Designing a minibinder against an ABM domain-containing protein

The target is an ABM domain-containing protein from Rhodobacterales: MPEIRRTIMNTFKDVQECQMFVMILKQKWSEFDIKLKDKLTVEIATDVADPCKHTAYVTAKSVEDFKLVEEWARKEVLPLRNKFAPKNNTFTCELDARFEFGGG

The starting binder has 88 residues: STEAELAEARKVIGEQSPEIKKEISAYEKAPGKGKLVDLVDRMIDFAREQAQKIEDPEEAEESFHKMLKVIALYVVYLDDAAEAARRR

The two are predicted to dock like this:
């Protein structure tokens, strides 16, 4: 079963809007249904070079798990993002390969 | 200077809506019992409603984003105050 990875990139008009959006996202994801615990990873980040740019990465262990998080995000995240109307670029992938490197 | 900007942002937001001012006061009295994000959501909706009264679309967008900056500064202030209250 391939893992599904969604990458979401948003560019806001200024740093303050980006920071506020990220704060709200952190609170909403902290309230996410824990029965998907261990089946889903969500990472929220801000571009080091451009603080107006925010990214989020959602990785799900299966298509079924991804559909559950997508339904929740459609209800809880998308309406909020639409209020800010940032420049958005979103794509969803099946994970083809993963490499972990270590000398140990 | 950052503290002065945050205090001014708090005042500006409170003066524009008596309802929002009441919600802010309630949150400040019991930080962490209410959700700051719900108050922020109402402030954003209010800013959008005010901007929609402006006929020129460029002016409306500029007004909305100017208010979002004010809201964002104030939200940081509220969040810092709530965290400080918990540490005591």
């Amino acid at each position: 079963m391939p893992e599904i990875r969604r990458t979401i990139m948003n560019t806001f008009k200024d740093v303050q809007e980006c920071q506020m959006f990220v704060m709200i996202l952190k609170q909403k994801w902290s309230e996410f249904d824990i029965k998907l615990k261990d089946k889903l990873t969500v990472e929220i980040a801000t571009d080091v070079a451009d603080p107006c740019k925010h990214t989020a990465y959602v990785t799900a262990k299966s298509v079924e798990d991804f559909k559950l998080v997508e339904e929740w995000a459609r209800k809880e995240v998308l309406p909020l993002r639409n209020k800010f109307a940032p420049k958005n670029n979103t794509f969803t992938c099946e994970l083809d390969a993963r490499f972990e490197f270590g000398g140990g | 200077s950052t503290e002065a900007e945050l205090a001014e942002a708090r005042k500006v937001i409170g003066e524009q809506s008596p309802e929002i001012k009441k919600e802010i006061s309630a949150y400040e009295k019991a930080p962490g019992k209410g959700k700051l994000v719900d108050l922020v959501d109402r402030m954003i909706d209010f800013a959008r409603e005010q901007a929609q009264k402006i006929e020129d679309p460029e002016e409306a967008e500029e007004s909305f984003h100017k208010m979002l900056k004010v809201i964002a500064l104030y939200v940081v202030y509220l969040d810092d105050a709530a965290e400080a209250a918990r540490r005591r």

The site includes the target's loop residues K13 and D14 and its helical residues Q16, E17, Q19, M20, M23, I24, Q27, E31, K83 and F84. The binder meets it with helices 3 and 4. All structures and outcomes here come from computation, not from experiment. Each variant is built on and compared with the current lead, initially the starting design. Substitutions always refer to the binder.

What does L36R/K69V do, across helices 3 and 4? Prediction: computed binding drops sharply, and the complex cannot be modelled reliably. L36 originally grazes the target's M23, while K69 rests against its D14 and Q16. Adding charge near methionine or removing it near aspartate could each be responsible.

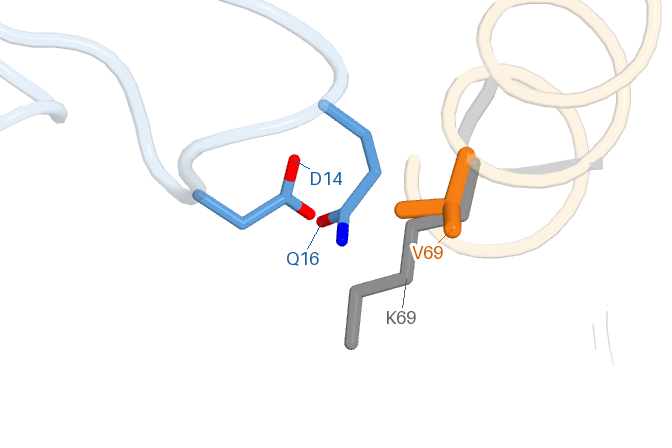
K69V, laid onto the earlier pose near the target's D14 and Q16, with the old side chain gray, the new one orange and target residues blue. Here and below, any dashes link polar atoms that lie close in one sampled model; only those that persist from model to model count as bonds in the text.

How does H65W fare on helix 4? Prediction: a large loss, with no dependable binding mode. H65 lies against the target's K13 and E17 and hydrogen-bonds to E17. Tryptophan may be too bulky to reproduce that arrangement.

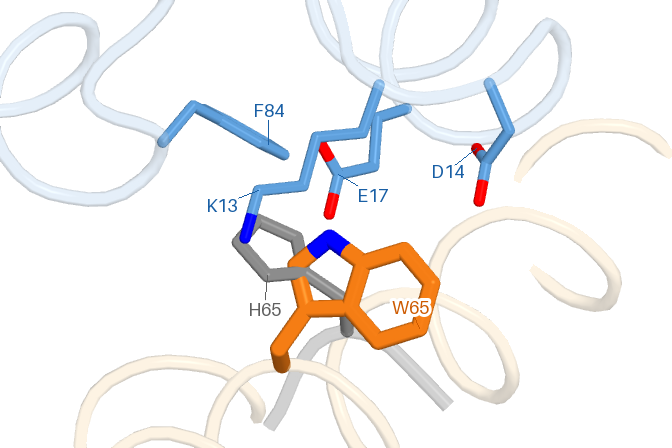
H65W with the target's K13, D14, E17 and F84.

What about I44W/I71L, one on each binding helix? Prediction: the pair is computed to be strongly unfavorable, leaving the binder's placement uncertain. I44 sits against the target's K83 and F84, and I71 against its M20. Both stay hydrophobic, so size or shape may be at fault, at either position.

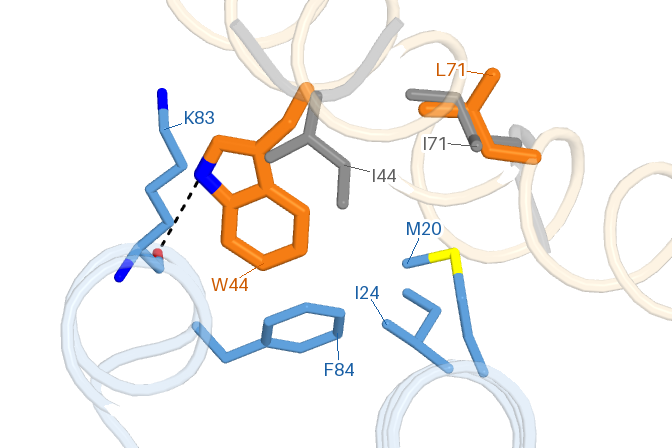
I44W/I71L with the target's M20, I24, K83 and F84.

What follows from G34K/V40T on helix 3? Prediction: computed binding goes up, and this becomes the current lead. G34 has no stable contact, whereas K34 brushes the target's Q27 and E31. T40, similar in shape to valine, keeps the target's M20 and I24 and adds M23. The binder's L68 and V76 gain contact with M20, and V76 with Q19, although its K35 loses a salt bridge to E31. Closer packing may explain the gain, but neither substitution can be credited alone.

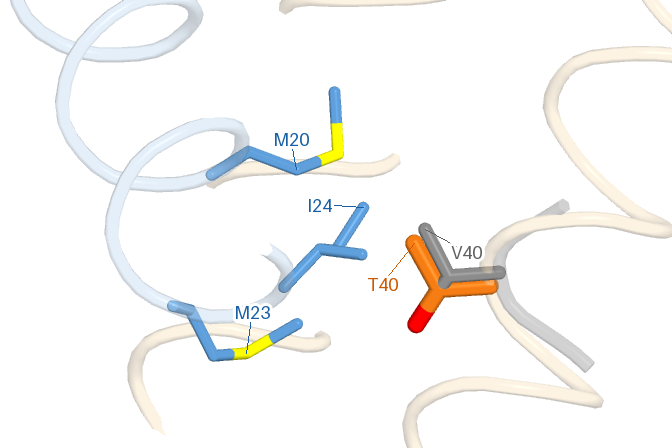
V40T with the target's M20, M23 and I24.

Does E55K, in a binder loop, make a difference? Prediction: computed binding is about unchanged. Neither side chain makes lasting contact with the target, which probably explains why reversing the charge matters little.

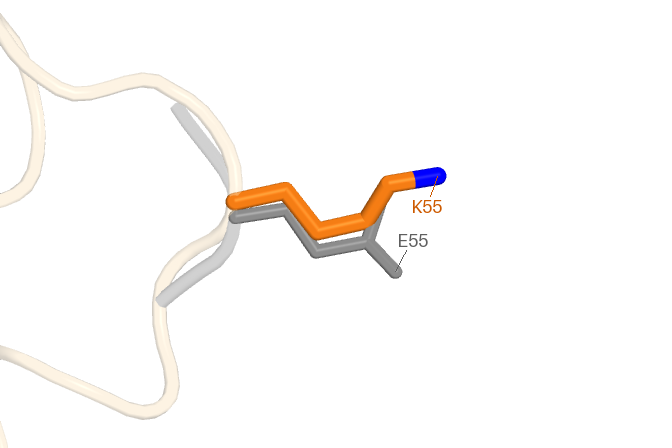
E55K, with no target residue close enough to be drawn.

How does helix 4 respond to L68N? Prediction: a large loss. L68 contacts the target's E17, M20 and F84. Asparagine keeps the first two and hydrogen-bonds to E17, but leaves F84. The new bond apparently cannot make up for placing a polar amide at a largely hydrophobic spot.

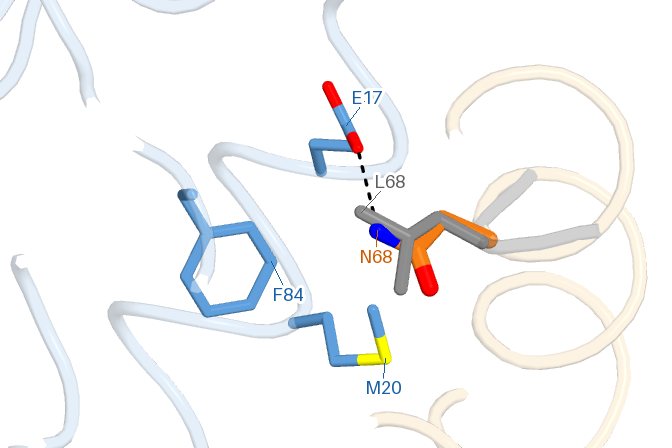
L68N with the target's E17, M20 and F84.

What is the effect of K33S on helix 3? Prediction: it is computed to be favorable and joins the current lead. Both residues only skim the target's Q27. The binder's D41 gains contact with the target's L80, while T40 loses I24 and L68 loses M20. These shifts do not clearly explain the gain.

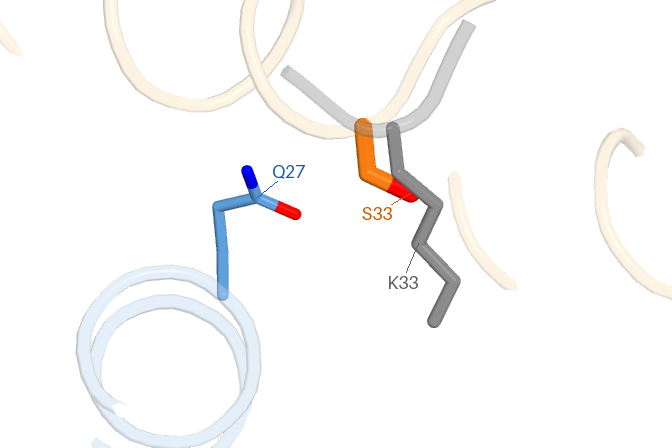
K33S with the target's Q27.

And S33Y/H65K? Prediction: computed binding falls steeply, with no trustworthy model of the complex. Tyrosine adds bulk where S33 skims the target's Q27, and lysine replaces the histidine that bonds to its E17. The H65W result casts suspicion on position 65, but the two effects are not separated here.

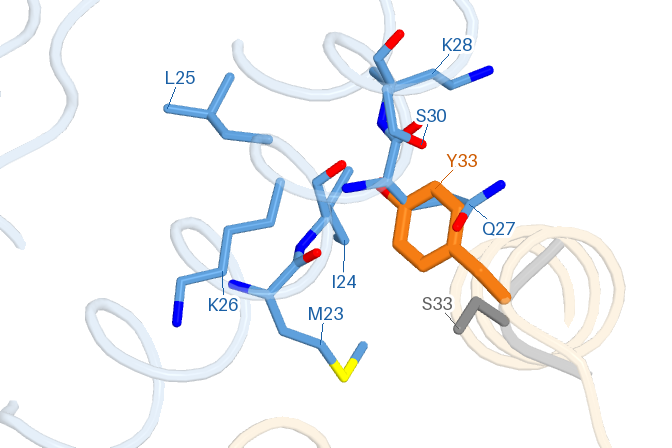
S33Y, laid onto the earlier pose near the target's M23, I24, Q27 and neighboring residues.

What happens with D41S on helix 3? Prediction: the effect is computed to be neutral, and D41 stays. Aspartate touches the target's L80 and forms a salt bridge with its K83, while serine hardly reaches either. That bridge seems dispensable, perhaps because the binder's D45 can also pair with K83.

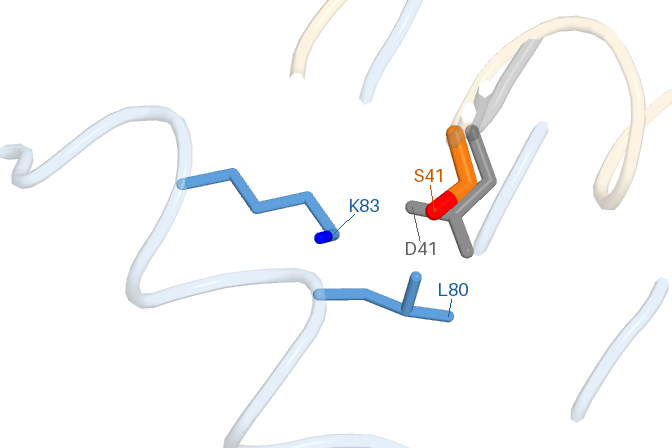
D41S with the target's L80 and K83.

Where does A72G, on helix 4, take the design? Prediction: it is predicted to boost binding and is carried forward. Alanine presses against the target's Q16 and M20, which glycine only grazes. The binder's T40 regains I24 and L68 regains M20, while D41 leaves L80. Glycine usually destabilizes helices, but here losing a methyl group may let its neighbors settle closer.

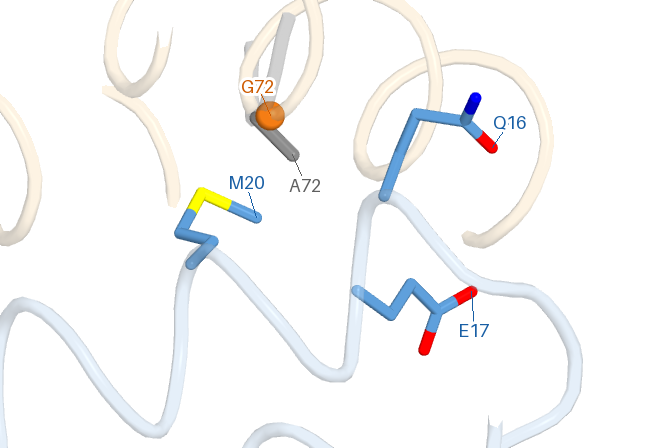
A72G with the target's Q16, E17 and M20.

What comes of S33P? Prediction: a large loss. Proline keeps the faint contact with the target's Q27, and the binder's L68 gains F84, but T40 loses I24, V75 loses M20 and V76 loses Q19. Proline's rigid ring may distort helix 3 and shift the whole binding face.

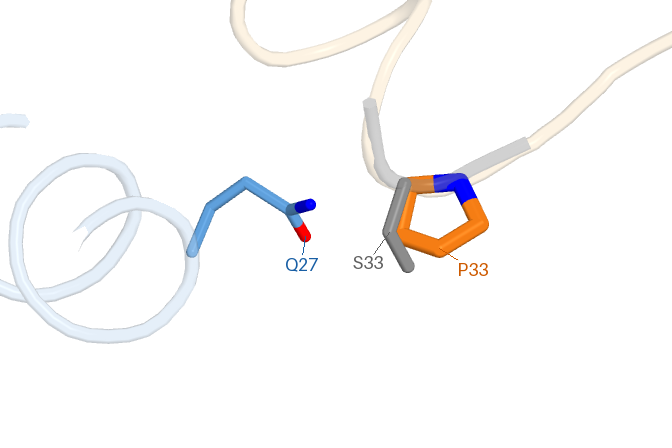
S33P with the target's Q27.

How does L68F compare? Prediction: it is predicted to diminish binding greatly, and the binder's position becomes uncertain. L68 now lies against the target's E17 and M20. Together with L68N, this suggests that the spot needs leucine's shape as well as its hydrophobicity.

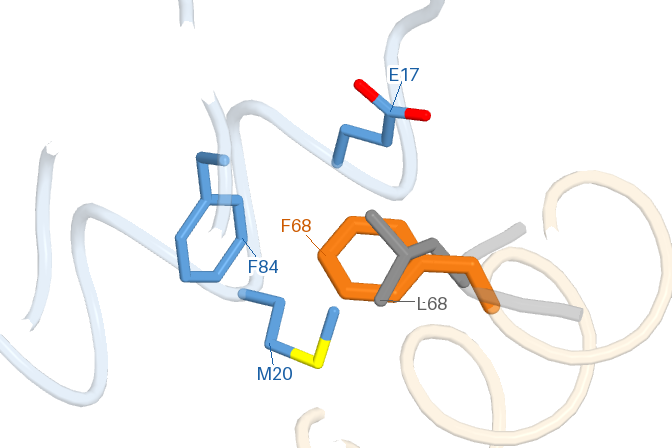
L68F with the target's E17, M20 and F84.

What does L73M do on helix 4? Prediction: computed binding holds about level, so the current lead stands. Both side chains lightly touch the target's Q16, and this peripheral position seems to accept either nonpolar residue.

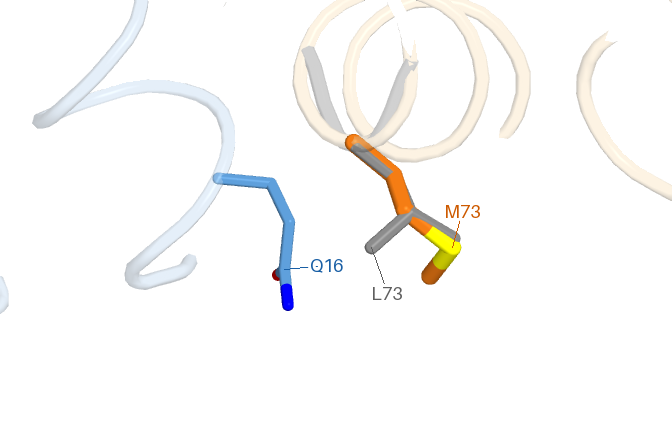
L73M with the target's Q16.

And L73D, at the same position? Prediction: computed binding goes down. Aspartate lies closer against the target's Q16 and hydrogen-bonds to it, and the binder's L68 gains F84. However, T40 loses I24, V75 loses M20 and V76 loses Q19. The polar contact may come at the expense of more valuable packing.

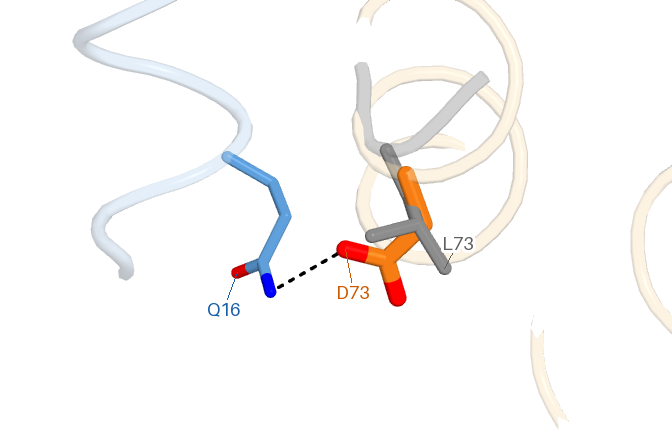
L73D with the target's Q16.

What is the result of K69R on helix 4? Prediction: no appreciable change, and lysine stays. Arginine keeps the contacts with the target's D14 and Q16 and adds a salt bridge to D14. Either long, positive side chain appears adequate.

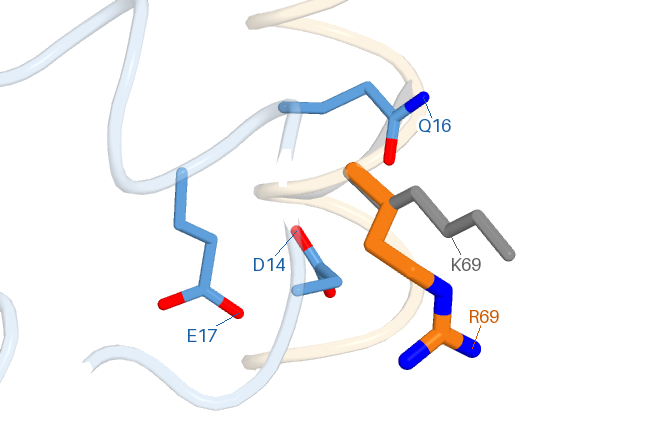
K69R with the target's D14, Q16 and E17.

How does D79M fare, further along helix 4? Prediction: it is computed to be highly unfavorable, with no reliable docked structure. D79 rests against the target's M23. A hydrophobic replacement might seem to suit that partner, so this contact alone does not explain the loss.

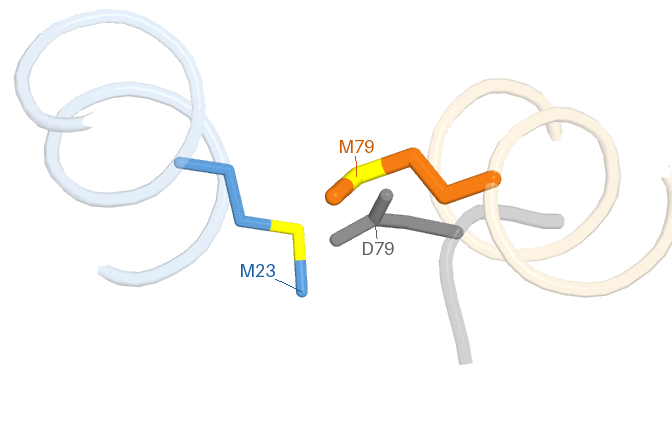
D79M with the target's M23.

What about V37L on helix 3? Prediction: a loss, though not a severe one. Leucine keeps valine's contacts with the target's I24 and Q27, but the salt bridge that the binder's K34 makes to E31 in the current lead disappears. The longer side chain may nudge this part of the helix away.

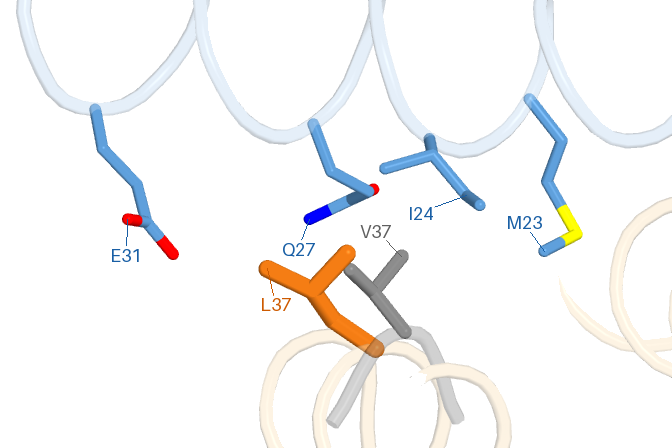
V37L with the target's M23, I24, Q27 and E31.

What happens with H65V? Prediction: computed binding plunges, and no convincing complex emerges. Valine cannot supply histidine's hydrogen bond to the target's E17. With both larger and smaller replacements faring poorly, histidine's particular shape and bonding probably matter.

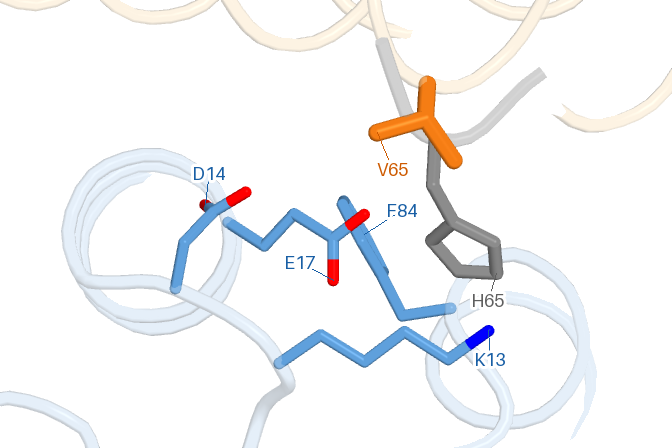
H65V with the target's K13, D14, E17 and F84.

What does L36E do on helix 3? Prediction: a large loss. In the current lead, L36 sits against the target's M23, which glutamate scarcely reaches. The binder's V75 also loses M20, although its R48 gains a hydrogen bond to the K83 backbone. A charge probably suits this hydrophobic patch poorly, consistent with the earlier variant containing L36R.

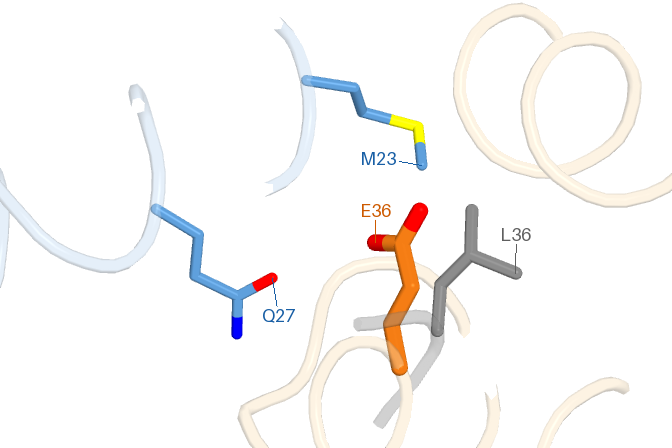
L36E with the target's M23 and Q27.

The best design carries K33S/G34K/V40T/A72G. It has a confidently modelled interface and a large predicted gain over the start: STEAELAEARKVIGEQSPEIKKEISAYEKAPGSKKLVDLTDRMIDFAREQAQKIEDPEEAEESFHKMLKVIGLYVVYLDDAAEAARRR

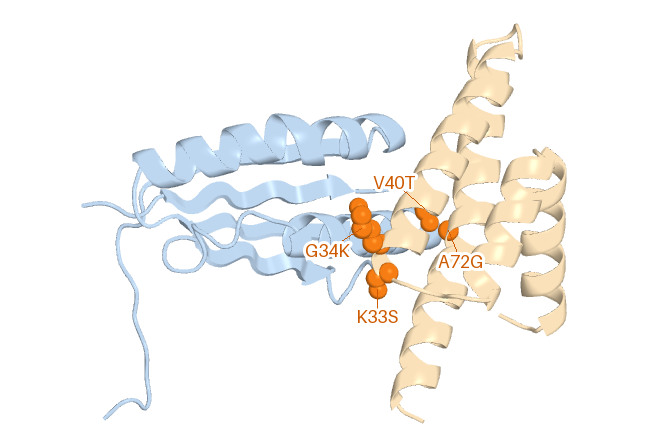
The final complex, with the target pale blue, the binder pale orange and the side chains that differ from the start as orange spheres.

The predictions favor close, mostly hydrophobic packing around the target's M20, M23, I24 and F84, supplied by the binder's L36, V37, T40, I44, L68, I71 and V75, with V76 against Q19. Fit appears to matter: leucine is preferred at 36 and 68, valine over leucine at 37, glycine over alanine at 72, and serine at 33.

Among polar residues, the predictions favor keeping H65 against the target's K13 and E17, and D79 beside its M23. Lysine or arginine serves at 69, near the target's D14. K34 pairs with the target's E31, though its benefit is seen only together with T40. D41 and D45 pair with K83, but position 41 also accepts serine.

The changes to avoid are replacing H65 or D79, putting an amide or aromatic ring at 68, a negative charge at 36 or 73, and proline at 33. An added hydrogen bond or salt bridge does not by itself bring a predicted gain, so preserving the packing around the target's methionines comes first.